# Substitutions in an antibody Fv modelled against a Bradyrhizobium WGR domain-containing protein

Target sequence: MALQFHRAVEHLEVWSASSNGFSFVITYESPNGPGFHGRPGYMASWRPLRVSKGATKIGGSPFDTFAQAEEACNAMLMHLQTHR

Starting Fv: VH: DVQLQESGPSLVKPSQTLSLTCSVTGDSSSDSLLSWIRKFPGNRLEYMGYVFKDWFTNYNPSLKSRISITRDTSKNQYYLDLNSVTTEDTATYYCANESSHYWGQGTLVTVSA VL: DIVLTQSPATLSVTPGNSVSLSCRASQSVDNLAHWYQQKSHESPRLLIKAVSTLVSGIPSRFSGSGSGTDFTLSINSVETEDFGMYFCQQSRFGPVTFGGGTKLEIK

Folding the sequences together gives this model.
Amino acid sequence: MALQFHRAVEHLEVWSASSNGFSFVITYESPNGPGFHGRPGYMASWRPLRVSKGATKIGGSPFDTFAQAEEACNAMLMHLQTHR
Amino acid sequence: DVQLQESGPSLVKPSQTLSLTCSVTGDSSSDSLLSWIRKFPGNRLEYMGYVFKDWFTNYNPSLKSRISITRDTSKNQYYLDLNSVTTEDTATYYCANESSHYWGQGTLVTVSA
Amino acid sequence: DIVLTQSPATLSVTPGNSVSLSCRASQSVDNLAHWYQQKSHESPRLLIKAVSTLVSGIPSRFSGSGSGTDFTLSINSVETEDFGMYFCQQSRFGPVTFGGGTKLEIK
């Protein structure tokens, strides 16, 4: 089932979705944001639910569009489900 | 209905770590997004960053190497750590719930030798 | 960072008169501009979110308008309880930033 992203609060550029024991977050990074190279775009991260583990950044971040970030999150979900 | 209260030392020496606690009482969600904001002398406000749920953090790049925002899920408490402070970190520090828009009363922290 | 420039820095008004406070962003923030009030010895309080949406419990004499880079907070018939600091905030681009504030004081 594809991830259904919801905005965490109406005034911040933060979205989250969860499926099959995994949590995903997408944020928008400005030119001066926390991105490694300072490039603007959508950053995607994930981690397992119910584990005190650090988050993992999804490769290809930052993405130019929200849809690309969503697609990357869905691809990662598929990978995680097949490689349990 | 949600109440937030900042607590911690009012005086910190330069080069030390500033550590503050935000205690949340009343109705709060595990999906809360909690931020820290500070107000400098002269009424300038700075958004320091937030923690979302118990794992996702977003920090102001100006503070990135010095700041940590964390949550203790068992105590419904949130923490701000700011390393290597200078006198320029003297400010009133607020925690705020971004969903409800409630702010704590604020706590003045002075950084002085 | 997005710079928000508020004007005037200080606004003196006789209660009963109406005022407008200006906030200008260094680039478009779409409709993600918000207004806070902070009275002496109090925490900031959100008045208006998303340019023009009045927060529940805020008196209807407060209103907001604008778009993109230019935003206005209007107070119709200022009351004595309205004196204090007013800050605009943008949340479109990280980091979230605030304007330098406008002090509303009694004339």

The site comprises a sheet face bearing Val14, Ser16, Val25, Thr27 and Arg47, the adjoining Ala8–Glu13 loop, and the region around Tyr28 and Ser30. CDR-H2 covers the sheet, while CDR-H3 and CDR-L3 meet the loop.

All structures and binding outcomes here are predictions, with no affinity measurements behind them. Numbering is sequential along each chain. Binder residues are labelled VH or VL, and unlabelled residues belong to the target. Each round modifies the parent, the best design so far.

## 1. VH W55Y and VH E98Y

VH Trp55 in CDR-H2 lies against Ser23, Val25, Ser45, Arg47 and Ala55, while VH Glu98 in CDR-H3 touches Leu12 and hydrogen-bonds to His11. Predicted binding is weaker, and the parent stays. The variant cannot be placed reliably. Tyrosine may cover less sheet than tryptophan, or suit His11 less well than a carboxylate.

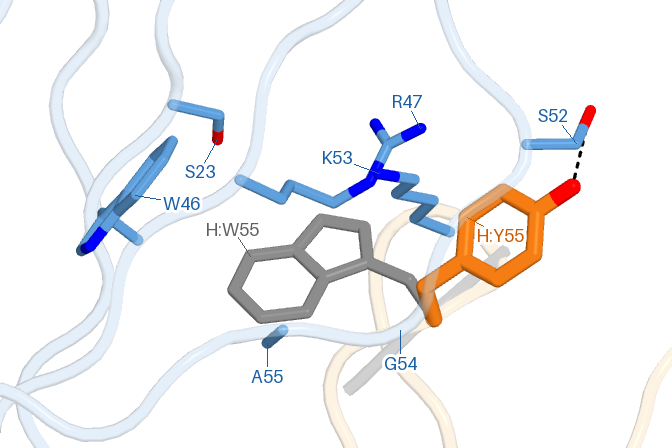
VH W55Y near Ser23, Arg47 and Ala55, with the old side chain gray, the new one orange and target residues blue. Each close-up shows one of several predicted models, with close polar atoms joined by dashes; the text follows the consensus of the predictions, so the two can differ.

## 2. VH F52V and VL V96E

VH Phe52 in CDR-H2 rests on Ala8, Val14, Ser16 and Val25, and VL Val96 in CDR-L3 grazes Leu12. The pair gives much weaker predicted binding and is dropped. No dependable complex emerges. Valine may underfill the mostly nonpolar patch, and glutamate puts a charge beside a leucine.

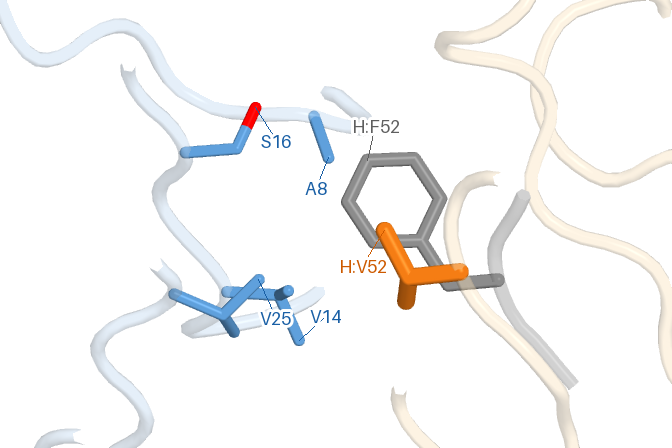
VH F52V with Ala8, Val14, Ser16 and Val25.

## 3. VH S30Y and VH F52Y

VH Ser30 in CDR-H1 has no lasting contact, whereas VH Phe52 covers the patch around Val14 and Val25. Predicted binding is stronger, and this variant becomes the parent.

VH Tyr52 keeps the ring contacts and adds a hydrogen bond to Ser16, while VH Tyr30 only brushes Arg47. Hydrogen bonds also appear from VH Asp31 to His6 and from VH Lys53 to Ser16. A hydroxyl at the patch's polar edge plausibly helps, although neither substitution is tested alone.

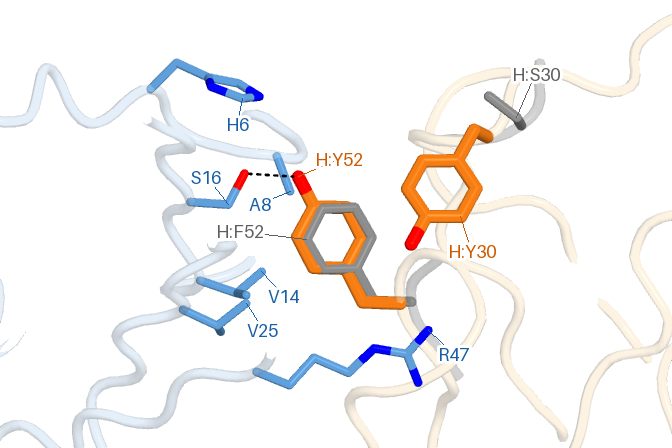
VH F52Y and VH S30Y with Val14, Ser16, Val25 and Arg47.

## 4. VH E98S and VL A50H

VH Glu98 lies along Val9, His11 and Leu12, hydrogen-bonding to the histidine. VL Ala50 in CDR-L2 makes no persistent contact. Predicted binding becomes much weaker, so the parent is retained. The binding mode is uncertain. Serine may be too short to reach His11, or the added histidine may crowd the interface.

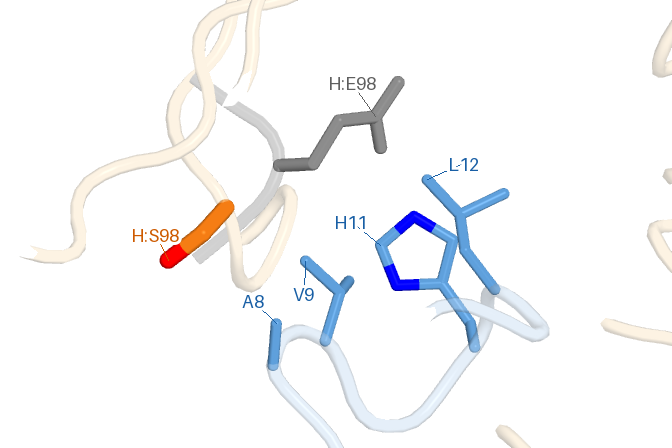
VH E98S with Val9, His11 and Leu12.

## 5. VH Y52L and VL G94P

VH Tyr52 covers its patch and bonds to Ser16, and the backbone of VL Gly94 in CDR-L3 bonds to Ser30. Predicted binding is essentially unchanged, and the parent stays.

VH Leu52 retains only Ala8 and Val25. VL Pro94 meets Pro34 and forms a backbone hydrogen bond with Gly33, while VH Lys53 and VH Trp55 gain bonds to Ser23. These additions may offset the lost ring contacts.

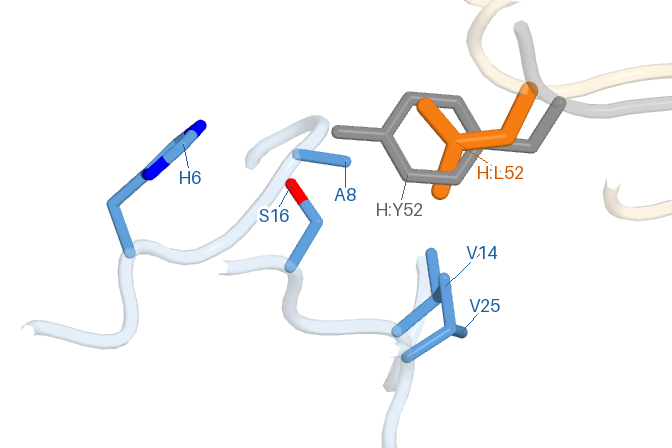
VH Y52L with Ala8, Val14, Ser16 and Val25.

## 6. VH Y52H and VH E98N

The original side chains hydrogen-bond to Ser16 and His11, respectively, and pack against nearby nonpolar residues. With both replaced, predicted binding is much weaker, and the variant is set aside. Its placement is unresolved. Histidine may be too polar for the valine patch, and asparagine lacks glutamate's length and charge.

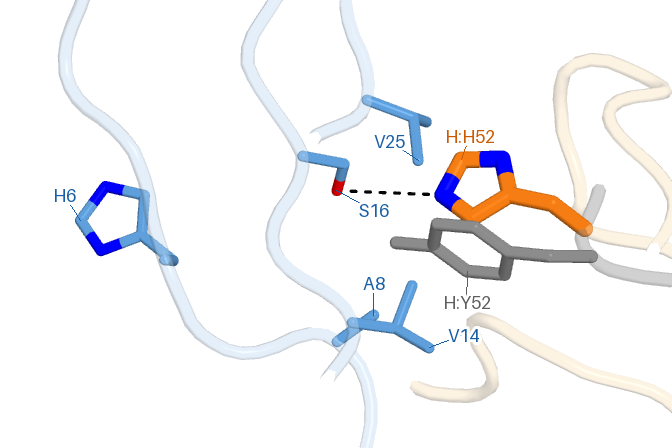
VH Y52H with Ala8, Val14, Ser16 and Val25.

## 7. VH Y52Q and VH F56Y

VH Tyr52 and VH Phe56 of CDR-H2 both touch Val25, and the latter also meets Thr27. Much weaker predicted binding leaves the parent in place. No reliable arrangement is found. Both substitutions add polarity over Val25, which may be costly to bury.

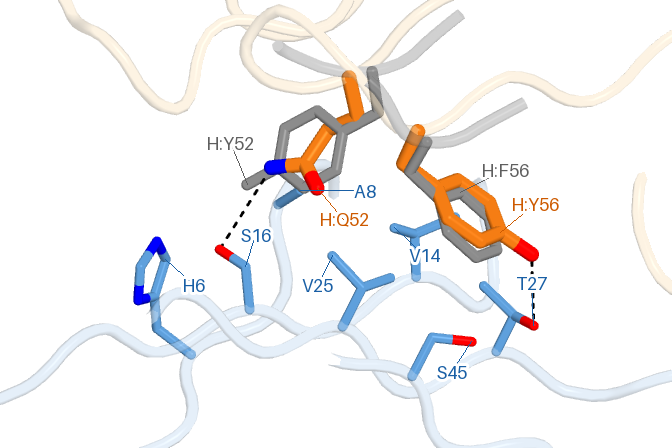
VH Y52Q and VH F56Y with Ser16, Val25 and Thr27.

## 8. VH F56M and VL P95Q

VH Phe56 sits on Val25 and Thr27, while VL Pro95 in CDR-L3 has no consistent partner. Predicted binding is weaker, and neither substitution is kept.

VH Met56 touches the same residues, and VL Gln95 skims Asn32. CDR-L3 gains backbone bonds to Glu13, but the salt bridge from VL Arg92 to Glu13 disappears, as does the bond from VH Asp31 to His6. The cost may lie in these shifts or in exchanging a rigid ring for a flexible chain.

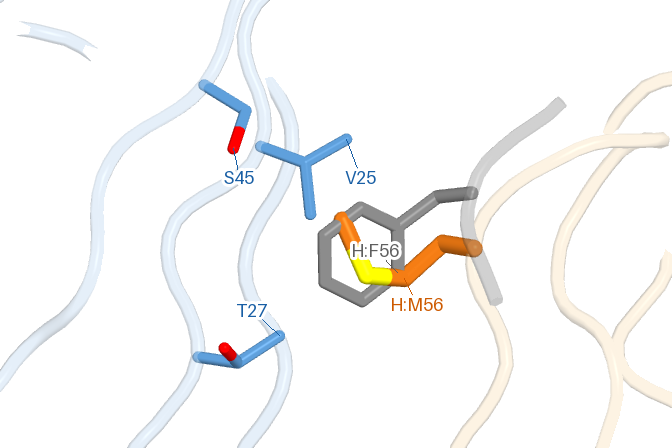
VH F56M with Val25, Thr27 and Ser45.

## 9. VH Y52I and VH F56L

Together, the original rings span the sheet from Ser16 across Val25 to Thr27. The variant shows much weaker predicted binding and is discarded. It has no well-defined position on the target. Both replacements are hydrophobic, so shape probably matters too, although leucine at VH 52 is tolerated in round 5.

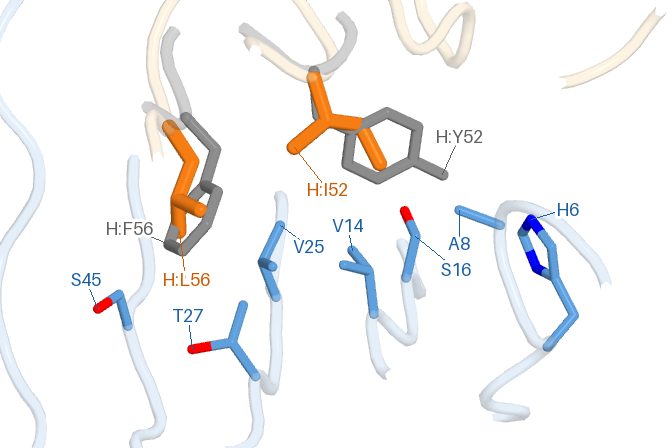
VH Y52I and VH F56L with Val14, Ser16, Val25 and Thr27.

## 10. VH L33E and VH E98D

VH Leu33 in CDR-H1 and VH Glu98 both contact Val9 and Leu12, and the glutamate also bonds to His11. Predicted binding is much weaker, and the parent stands. The complex cannot be modelled with confidence. A new charge beside nonpolar residues is probably unfavorable, and aspartate may fall short of His11.

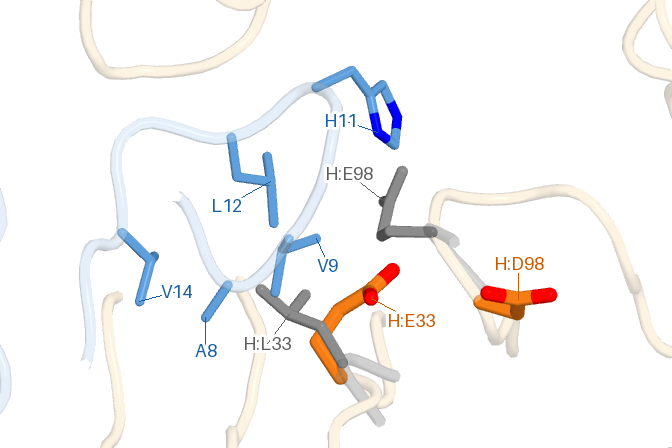
VH L33E and VH E98D with Val9, His11 and Leu12.

## 11. VH E98L and VL S91H

VH Glu98 hydrogen-bonds to His11, and VL Ser91 in CDR-L3 bonds to that residue's backbone. The result is weaker predicted binding, so the parent is kept.

VH Leu98 makes no sustained contact. VL His91 lies against His11 and Leu12, but both hydrogen bonds are gone and VH Tyr50 leaves Leu12. Packing apparently cannot replace the polar contacts with this loop.

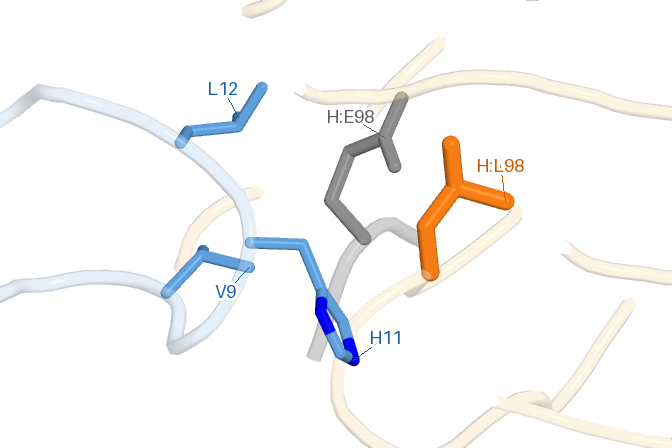
VH E98L with Val9, His11 and Leu12.

## 12. VH K53L and VL V96I

VH Lys53 in CDR-H2 hydrogen-bonds to Ser16, and VL Val96 only just reaches Leu12. Predicted binding is much stronger, making this variant the parent.

VL Ile96 now packs against Leu12, while VH Leu53 lightly touches Ser16, Ser23 and Val25. VH Trp55 gains a bond to Ser23, although VH Leu33 loses Val9. Isoleucine's extra carbon may fill a gap, and removing lysine may avoid partly burying a charge, but their contributions cannot be separated.

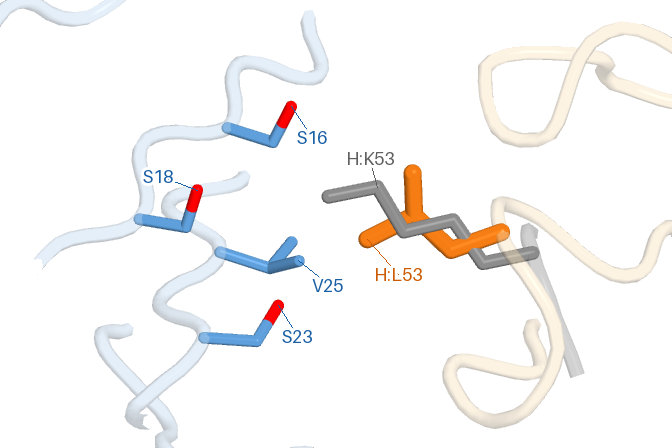
VH K53L with Ser16, Ser18, Ser23 and Val25.

## 13. VL G94N and VL P95L

In this parent, VL Gly94 makes glancing contact with Ser30 and Asn32–Pro34, and VL Pro95 grazes Gly33. Predicted binding is stronger, and both substitutions carry forward.

VL Asn94 hydrogen-bonds to the backbones of Glu13 and Tyr28, while VL Leu95 brushes Ser30. VL Phe93 gains a backbone bond to Glu13 as VL Arg92 loses its salt bridge there. The amide probably anchors CDR-L3, and removing proline may let the loop adjust.

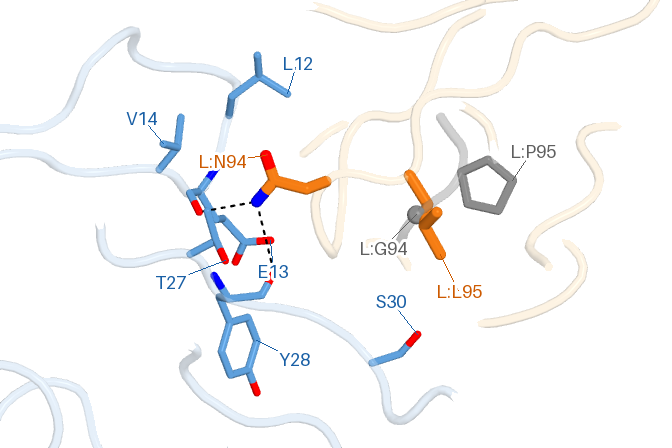
VL G94N and VL P95L near Glu13, Tyr28 and Ser30, with the old binder overlaid on the new pose.

## 14. VH L53K and VL N94G

These substitutions restore two starting residues. VH Leu53 lightly contacts the sheet, and VL Asn94 bonds to the Glu13 and Tyr28 backbones. Predicted binding turns much weaker, so the parent remains.

VL Gly94 loses both bonds. VH Lys53 bonds to Ser16, Ser18 and Ser23, yet VH Tyr52 loses Val14 and VH Trp55 loses Phe24. The serine bonds seemingly cannot compensate for lost anchoring and packing.

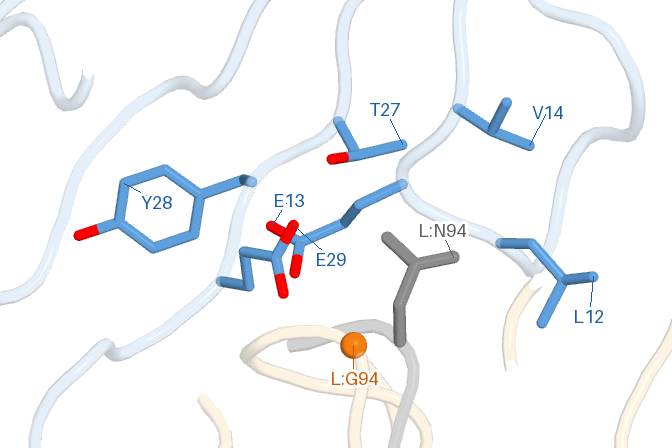
VL N94G with Glu13, Thr27 and Tyr28.

## 15. VH Y52R and VL K49R

VH Tyr52 covers the valine patch and bonds to Ser16, while the framework residue VL Lys49 forms a salt bridge with Glu10. Predicted binding is much weaker, and the parent is retained. No credible pose results. A charge on the nonpolar patch is the likelier cause, since VL Arg49 conserves its charge, but neither substitution is isolated.

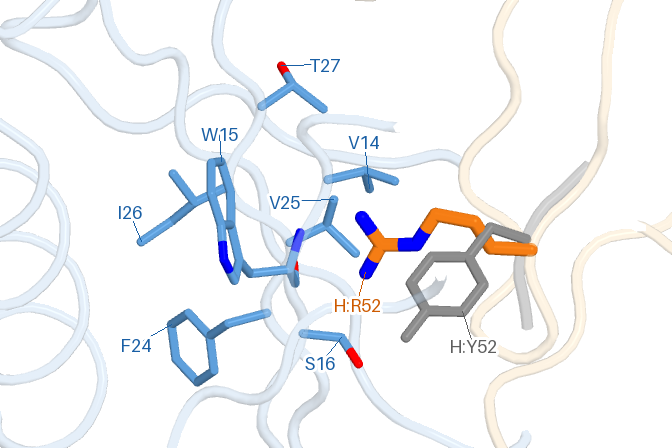
VH Y52R near Val14, Ser16 and Val25, with the variant overlaid on the earlier design's pose.

## Final design and target preferences

The best design comes from round 13 and carries VH S30Y, F52Y and K53L with VL G94N, P95L and V96I. Its interface is confidently modelled, and predicted binding is much stronger than at the start.

Final Fv: VH: DVQLQESGPSLVKPSQTLSLTCSVTGDSSYDSLLSWIRKFPGNRLEYMGYVYLDWFTNYNPSLKSRISITRDTSKNQYYLDLNSVTTEDTATYYCANESSHYWGQGTLVTVSA VL: DIVLTQSPATLSVTPGNSVSLSCRASQSVDNLAHWYQQKSHESPRLLIKAVSTLVSGIPSRFSGSGSGTDFTLSINSVETEDFGMYFCQQSRFNLITFGGGTKLEIK

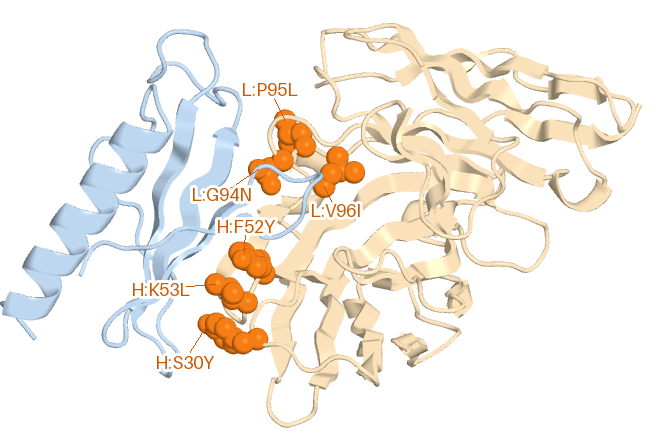
The final complex, with the target pale blue, the binder pale orange and side chains that differ from the start as orange spheres.

On the sheet, the predictions favor aromatic coverage of Val25 and its neighbors by VH Tyr52, VH Trp55 and VH Phe56, with leucine preferred to lysine at VH 53. Around Leu12, they favor hydrophobic surfaces from VH Leu33, VH Tyr50 and VL Ile96.

The preferred polar contacts join VH Glu98 and VL Ser91 to His11, and VL Asn94 to the Glu13 and Tyr28 backbones. Salt bridges from VH Asp54 to Arg47 and VL Lys49 to Glu10 persist, although their importance is not established.

The predictions discourage replacing VH Glu98, putting small, β-branched or strongly polar residues at VH 52, and placing charges against Leu12. Because every round pairs two substitutions, these single-position preferences remain inferences.